# Editing a minibinder against spider prefoldin subunit 2

The starting design was a 69-residue minibinder with three helices, modelled against prefoldin subunit 2 from an orb-weaver spider (Araneidae).

Target sequence: MSSDNRNYSRQEVKKKFELLRQTQRQLYAEMANAEVQLSDYREVLWALKNSDPAAKCFYSQPGVLVQRTVEEIFPIVVLDKEKLENEIEKLRLRIEEKSREVEQFRATFNIQFLSEEQSQAI

Starting binder: MKAEELKRRARELLREIREKGFSAEAVTALAAIAHELDNKLKKGEEPNPKLLEQIEEILDEIEEKLNKQ

Backbone model:
Amino acid sequence: MSSDNRNYSRQEVKKKFELLRQTQRQLYAEMANAEVQLSDYREVLWALKNSDPAAKCFYSQPGVLVQRTVEEIFPIVVLDKEKLENEIEKLRLRIEEKSREVEQFRATFNIQFLSEEQSQAI
Amino acid sequence: MKAEELKRRARELLREIREKGFSAEAVTALAAIAHELDNKLKKGEEPNPKLLEQIEEILDEIEEKLNKQ
Repeated sequence: MSSDNRNYSRQEVKKKFELLRQTQRQLYAEMANAEVQLSDYREVLWALKNSDPAAKCFYSQPGVLVQRTVEEIFPIVVLDKEKLENEIEKLRLRIEEKSREVEQFRATFNIQFLSEEQSQAI
Repeated sequence: MKAEELKRRARELLREIREKGFSAEAVTALAAIAHELDNKLKKGEEPNPKLLEQIEEILDEIEEKLNKQ
């Protein structure tokens, strides 16, 4: 702990901790949404695998829905799913990092509050 | 707000067509709609009004076909 720790007010420490927790919650929300999207890709791939290669289907490009055949979009959907899986892994790592920051700050917070309470009791 | 409603409709329909049987056209359309709208909402961007109109027409058509089953 640095000497700057003694300059932190109890309110400043609490505010910073809540900001870290807010970021952590935002990352978990992103993960949950990404997992829903991954479930969508799994359903799309199952539907494509069970369809005529020439059957019509839709694919999203930014701002446009285009109509293609199953055989045209199948490899694209596979690649898009893999990209999402990589994003999910990056999110998992960010969640782990942020969780460590929260726990490290919590340990600092407990030490600081304990010291302050002992001083005030005198 | 309209994009959030259309995204919710697309995901509900996707769940429903799984129970009643589904075509690649319907499944891919619903998933593509949900994906596009979710990306715009994450960025805080407003989707193109023409795209929203097209999405609503696609959702209406899929919902109508499901009600015939």

The binder's second helix made most of the contacts, lying between a target helix (Asn33 to Ala47) and a pair of target strands (Lys56 to Leu65). The first helix reached the target's Val36 and Asp40, and the third touched its Gly63.

All structures and effects on binding here were computed, not measured. Each candidate was compared with the baseline, the best design up to that point.

## E36Q

On this prediction, E36Q would make binding stronger. In the binder's second helix, Glu36 had hydrogen-bonded to the target's Ser60 and the backbone of Gly63. Gln36 kept the Ser60 bond and engaged the backbone at Gln61 and Val64 instead. An amide can donate hydrogen bonds as well as accept them, which may suit this turn better than a carboxylate. E36Q entered the baseline.

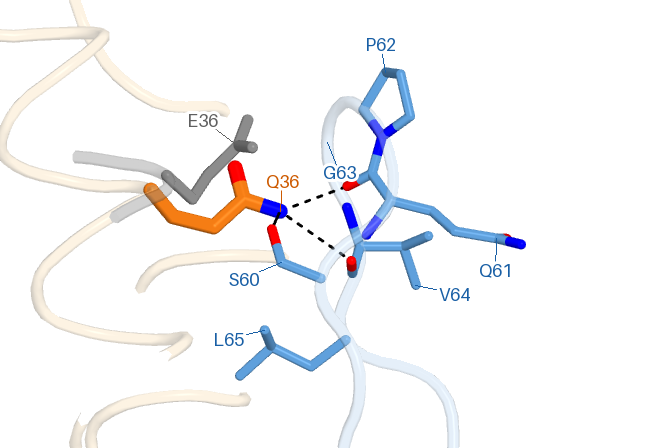
E36Q beside target residues Ser60 to Leu65, with the old side chain gray, the new one orange and the target blue. The close-ups each come from a single predicted structure, whose polar contacts are dashed; the text follows the consensus of the predictions, so the two can differ.

## A24E

Once A24E was made, the predicted interaction was severely undermined. The binder's Ala24, early in the second helix, had rested against the target's Ala47. With glutamate there, the complex had no reliable pose, perhaps because a longer, charged side chain fitted this small nonpolar contact poorly.

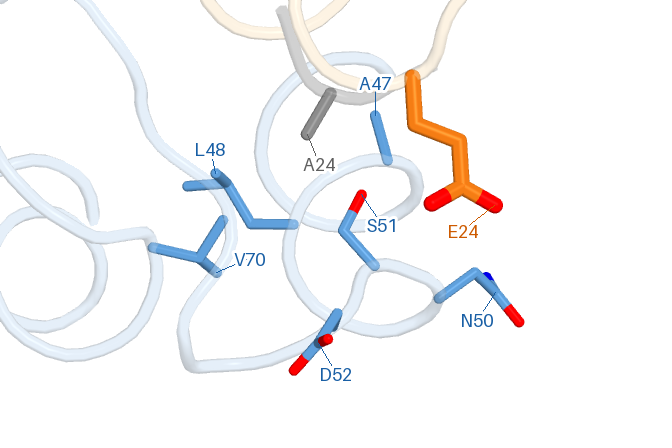
A24E near the target's Ala47, Leu48 and Ser51.

## A24M, Q36S and K42F

What A24M, Q36S and K42F produced was much weaker predicted binding. The binder's placement became uncertain. Methionine added bulk by the target's Ala47, serine shortened the side chain bonding to its Ser60 turn, and phenylalanine replaced a lysine that grazed its Asn33. Any of these could have been responsible, and none was kept.

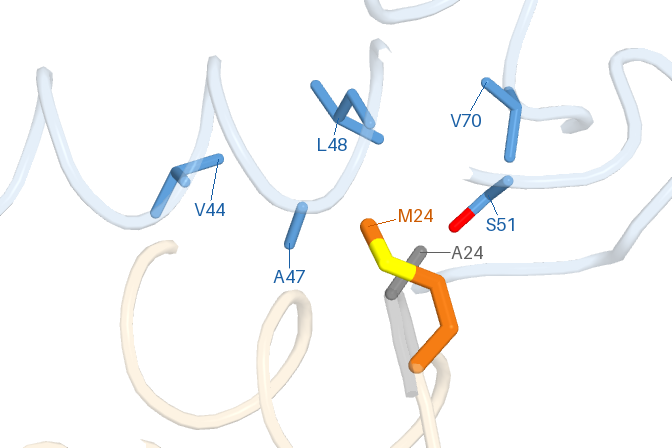
A24M near the target's Val44, Ala47 and Leu48.

## R18Q, F22V and L51M

With R18Q, F22V and L51M, the binder was expected to grip the target less well. In the first helix, Gln18 still lay against the target's Glu43 but lacked arginine's salt bridge to it. Val22, in a binder loop, found the target's Trp46, while Met51 in the third helix kept contact with the target's Gly63 and lost Val64. The losses plausibly outweighed the gains, and the baseline stood.

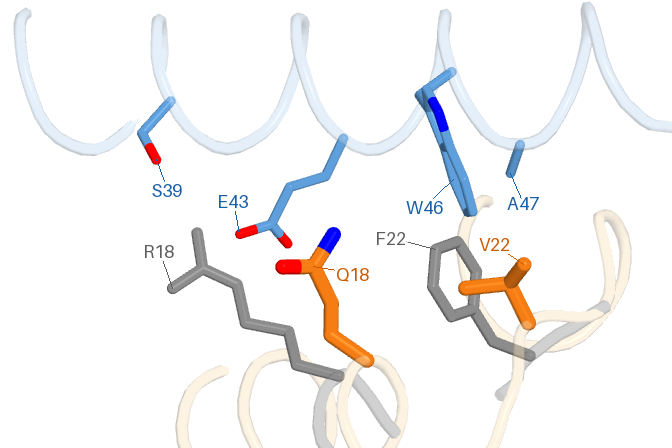
R18Q and F22V near the target's Glu43, Trp46 and Ala47.

## E25V

Following E25V, predicted binding was sharply reduced. The binder's Glu25 had lain along the target strand at Lys56 and Phe58, and valine left no dependable pose. Valine is shorter, uncharged and less comfortable in a helix, any of which may have mattered.

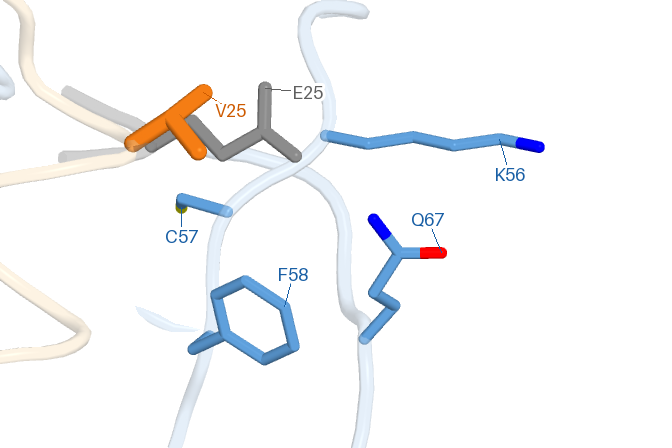
E25V near the target's Lys56, Cys57 and Phe58.

## Q54A

Modelling suggested that, upon Q54A, the binder lost affinity. From the third helix, Gln54 had packed against the target's Leu65 and hydrogen-bonded to its backbone. Alanine did neither, and the binder's Leu51 and Ile58 each lost a contact too. That loosening probably cost this baseline more than it gained elsewhere, so Gln54 stayed.

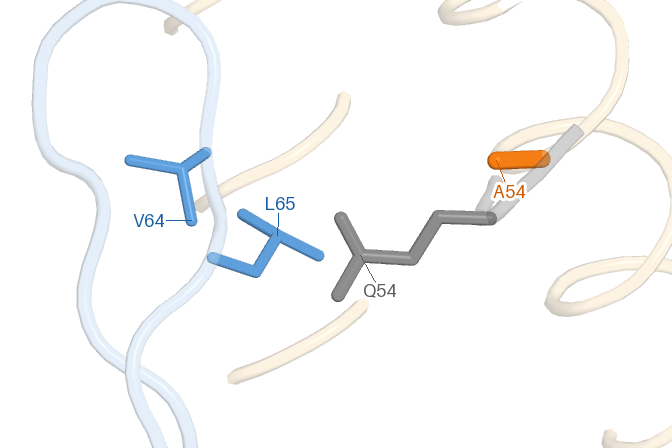
Q54A near the target's Val64 and Leu65.

## F22Y, E25M and I33V

On this prediction, F22Y, E25M and I33V would make binding much weaker. The binder's Tyr22 found no lasting partner, like the phenylalanine before it. Met25 preserved the packing on the target's Lys56 and Phe58 but gave up the charge. The shorter Val33 only brushed the target's Leu65, from which the binder's Gln54 also withdrew some contact. No single cause could be separated out, and the set was dropped.

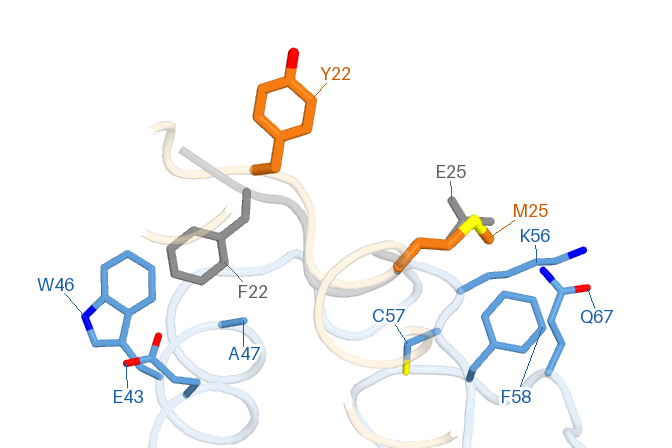
E25M and F22Y near the target's Lys56, Phe58, Trp46 and Ala47.

## D38Q

Once D38Q was made, the predicted interaction was strengthened. The binder's Asp38, in the second helix, had hydrogen-bonded to the target's Asn33, whereas Gln38 hardly reached it. Nearby, the binder's His35 gained packing on the target's Gln37. That may have helped, though the contacts did not clearly explain the gain. D38Q was carried forward.

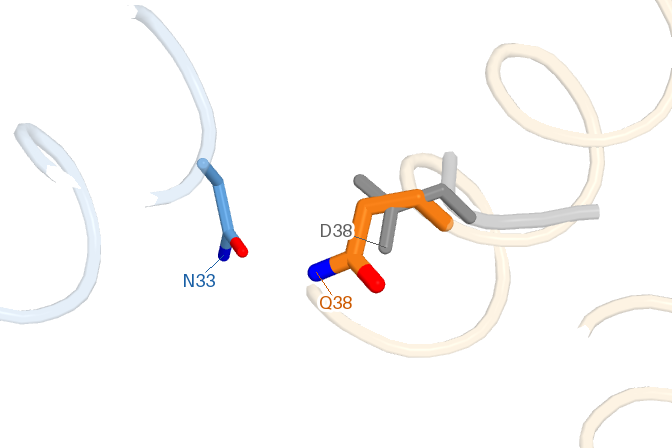
D38Q near the target's Asn33.

## F22G, V27L and K40Y

What F22G, V27L and K40Y produced was tighter predicted binding. Gly22 gave up the binder loop's faint contact with the target's Trp46 and Ala47. Leu27 packed on the target's Glu43 and Val44, where valine had met Val44 and Ala47, and Tyr40 brushed the target's Gly63, where lysine had no regular partner.

The binder's Thr28 also traded the target's Phe58 for Val44, suggesting that the second helix had resettled. All three edits joined the baseline, their separate contributions unknown.

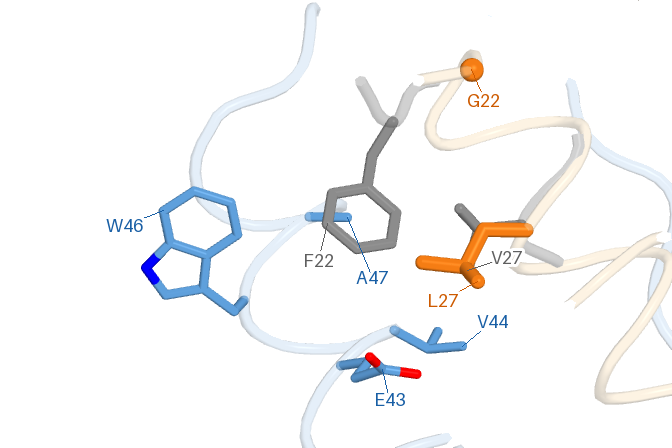
V27L and F22G near the target's Glu43, Val44, Trp46 and Ala47.

## A31S, A32R and K42E

With A31S, A32R and K42E, the binder's modelled grip was far worse. Arg32 added hydrogen bonds to the target's Tyr59 and Ser60 backbone, plus a salt bridge to its Asp80. But Ser31 loosened alanine's contact with the target's Asp40, and Glu42 put a negative charge beside the target's Glu30, formerly lysine's salt-bridge partner. Repulsion was a plausible contributor, and none of the edits was retained.

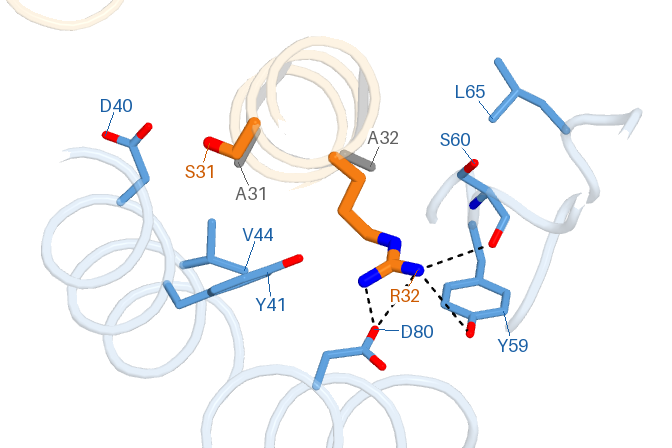
A32R and A31S near the target's Asp40, Tyr59, Ser60 and Asp80.

## L14A and L51I

Following L14A and L51I, predicted binding fell steeply. No trustworthy pose emerged. The binder's Leu14 had only skimmed the target's Asp40, while Leu51 had packed on its Gly63 and Val64. Trimming one leucine may have weakened the binder's own fold, or rebranching the other may have spoiled the fit. Both leucines stayed.

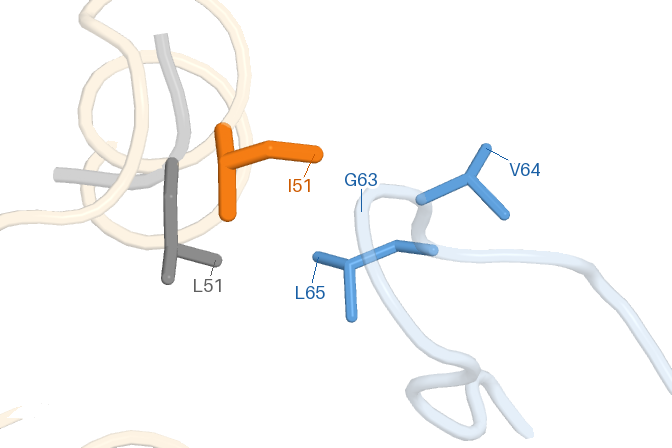
L51I near the target's Gly63, Val64 and Leu65.

## A24L, Y40S and Q54G

Modelling suggested that, upon A24L, Y40S and Q54G, the binder lost much of its affinity. Leu24 extended alanine's contact with the target's Ala47 to Leu48 and Cys57. Ser40, however, no longer reached the target's Gly63, and Gly54 lost its hold on the target's Leu65. Glycine may also have destabilized the third helix. The extra packing did not rescue this candidate.

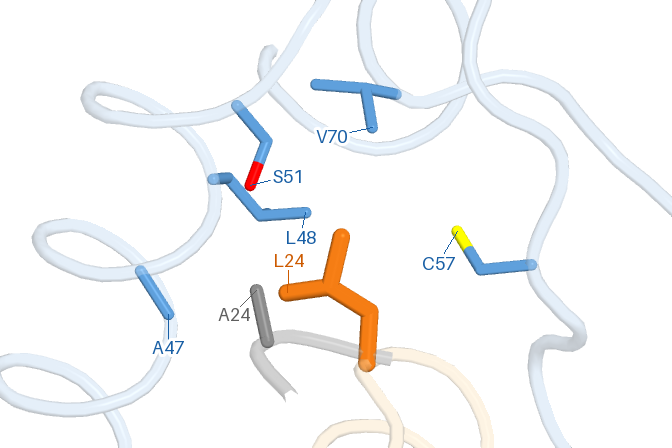
A24L near the target's Ala47, Leu48 and Cys57.

## K42R

On this prediction, K42R would make binding weaker. The binder's Lys42 had formed a salt bridge with the target's Glu30, but arginine made no consistent contact despite carrying the same charge. Lysine's shape apparently placed that charge better, and it was kept.

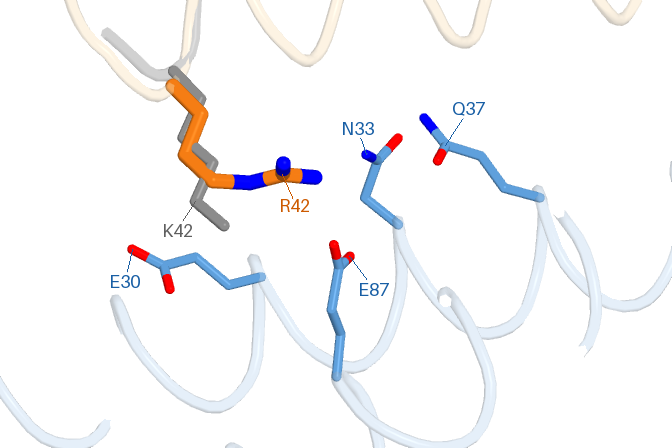
K42R near the target's Glu30 and Glu87.

## T28L and Q38E

Once T28L and Q38E were made, the predicted interaction remained about as in the baseline. The binder's Leu28 kept threonine's contacts with the target's Val44, Cys57 and Tyr59 and added Leu48 and Ile73. Glu38 turned a glancing contact with the target's Asn33 into a hydrogen bond. The added contacts brought no net benefit, and neither edit was adopted.

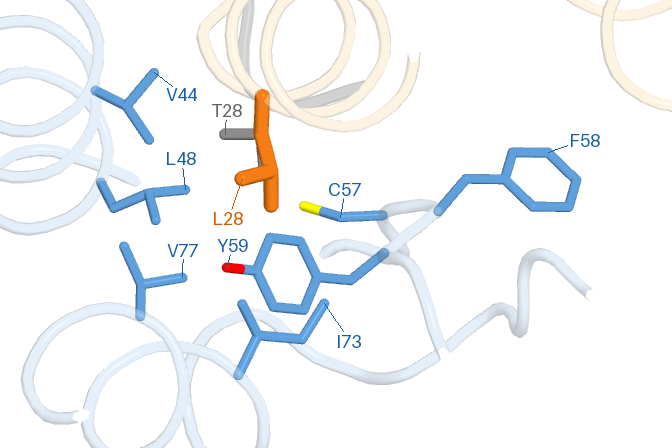
T28L near the target's Val44, Leu48, Cys57, Tyr59 and Ile73.

## I55V

What I55V produced was essentially unaltered predicted binding. At this third-helix position, isoleucine and valine both sat at the edge of the target's Leu65, so losing one carbon probably mattered little. The baseline kept Ile55.

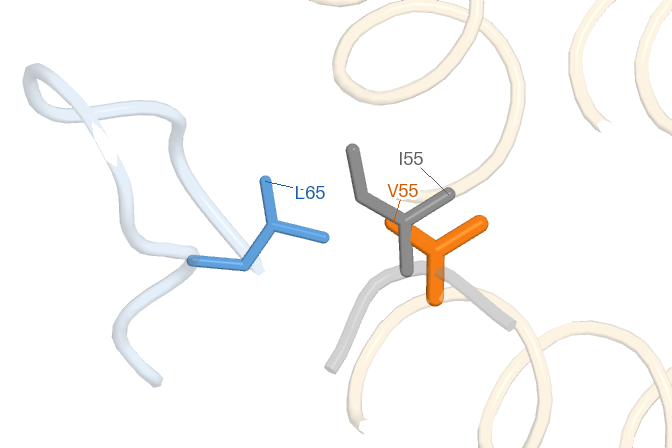
I55V near the target's Leu65.

## A32S and Q54A

With A32S and Q54A, the binder was predicted to grip the target better. Ser32 kept alanine's packing on the target's Tyr59, added Ser60 and hydrogen-bonded to that residue's backbone. Ala54 gave up glutamine's bond to the target's Leu65 backbone.

A small hydroxyl seems well suited to the edge of a strand. Since Q54A alone had been unfavorable earlier, serine was the likelier source of the gain, though the baseline had changed in between and A32S was never tried alone. Both were carried forward.

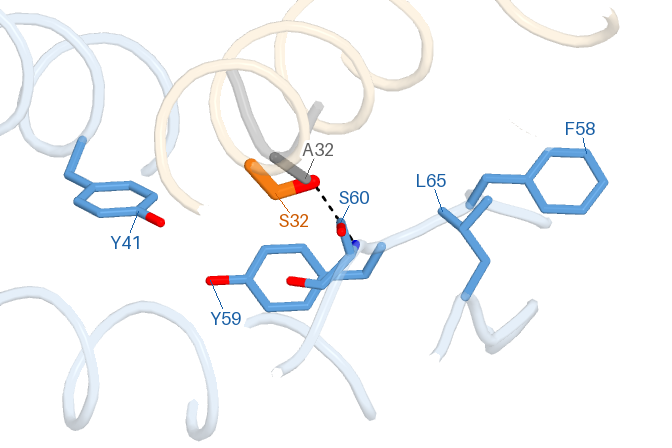
A32S near the target's Phe58, Tyr59 and Ser60.

## R11W, A31V and I33V

Following R11W, A31V and I33V, predicted binding was about the same. The binder's Trp11 replaced a salt bridge to the target's Asp40 with packing. Val31 pressed more firmly than alanine on the target's Asp40 and Val44, while Val33, like isoleucine, just touched its Ser60 and Leu65. Gains and losses may have cancelled, and the baseline was unchanged.

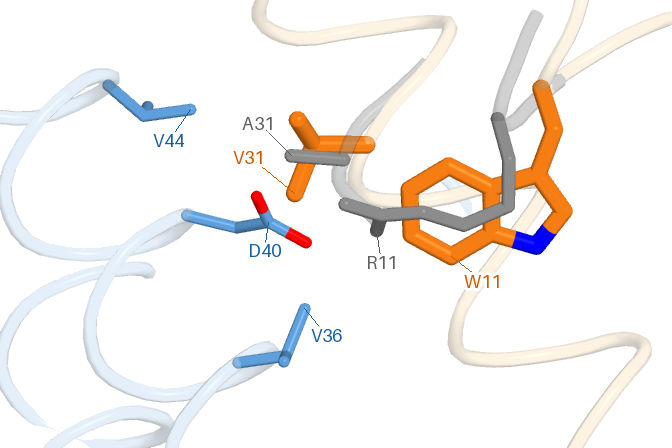
A31V and R11W near the target's Val36, Asp40 and Val44.

## H35V

Modelling suggested that, upon H35V, the binder lost a great deal of affinity. In the second helix, His35 had both packed against and hydrogen-bonded to the target's Gln37 and Tyr41. Valine's side chain cannot make those bonds, which may explain why no convincing pose remained. His35 stayed.

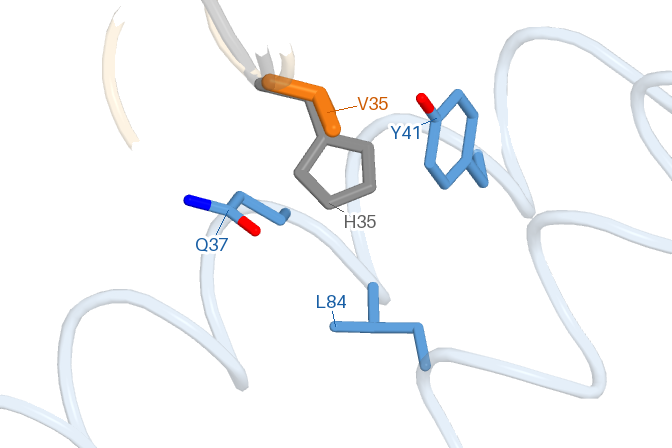
H35V laid onto the earlier design's pose, near the target's Gln37, Tyr41 and Leu84.

## The final design

The best design overall carried F22G, V27L, A32S, E36Q, D38Q, K40Y and Q54A. It was predicted to bind far better than the start, with a confidently modelled interface.

Final binder: MKAEELKRRARELLREIREKGGSAEALTALASIAHQLQNYLKKGEEPNPKLLEAIEEILDEIEEKLNKQ

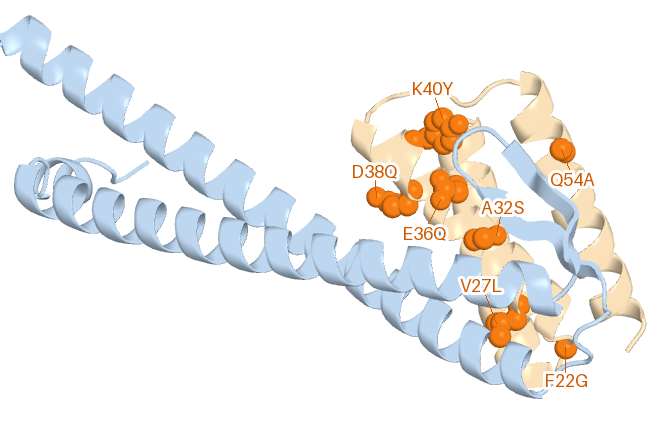
The final complex, with the target pale blue, the binder pale orange and the changed side chains as orange spheres.

## What this target wants

The predictions favor a binder whose second helix makes well-placed polar contacts on both sides. That means His35 against the target's Gln37 and Tyr41, a neutral Gln36 at its Ser60 to Pro62 turn, and probably a small Ser32 bonding to its Ser60 backbone. Glutamine was preferred to aspartate at binder position 38, and Tyr40 offered a further bond to the target's Gly63 backbone.

They also favor positive charge facing the target's acidic residues. Lys42 sat by the target's Glu30 and Glu87, and Arg18 by its Asp40 and Glu43, while Arg11 appeared more replaceable. For packing, the best design placed Ala24, Glu25, Leu27 and Thr28 around the target's Val44, Ala47 and Cys57, and Leu51, Ile55 and Ile58 over its Leu65.

The clearest edits to avoid, on these predictions, are glutamate at binder position 24, valine at 25 or 35, and arginine at 42. Other large side chains at 24 and an acid at 42 are also suspect, though they were tried only in combination. Extra contacts alone did not ensure better predicted binding.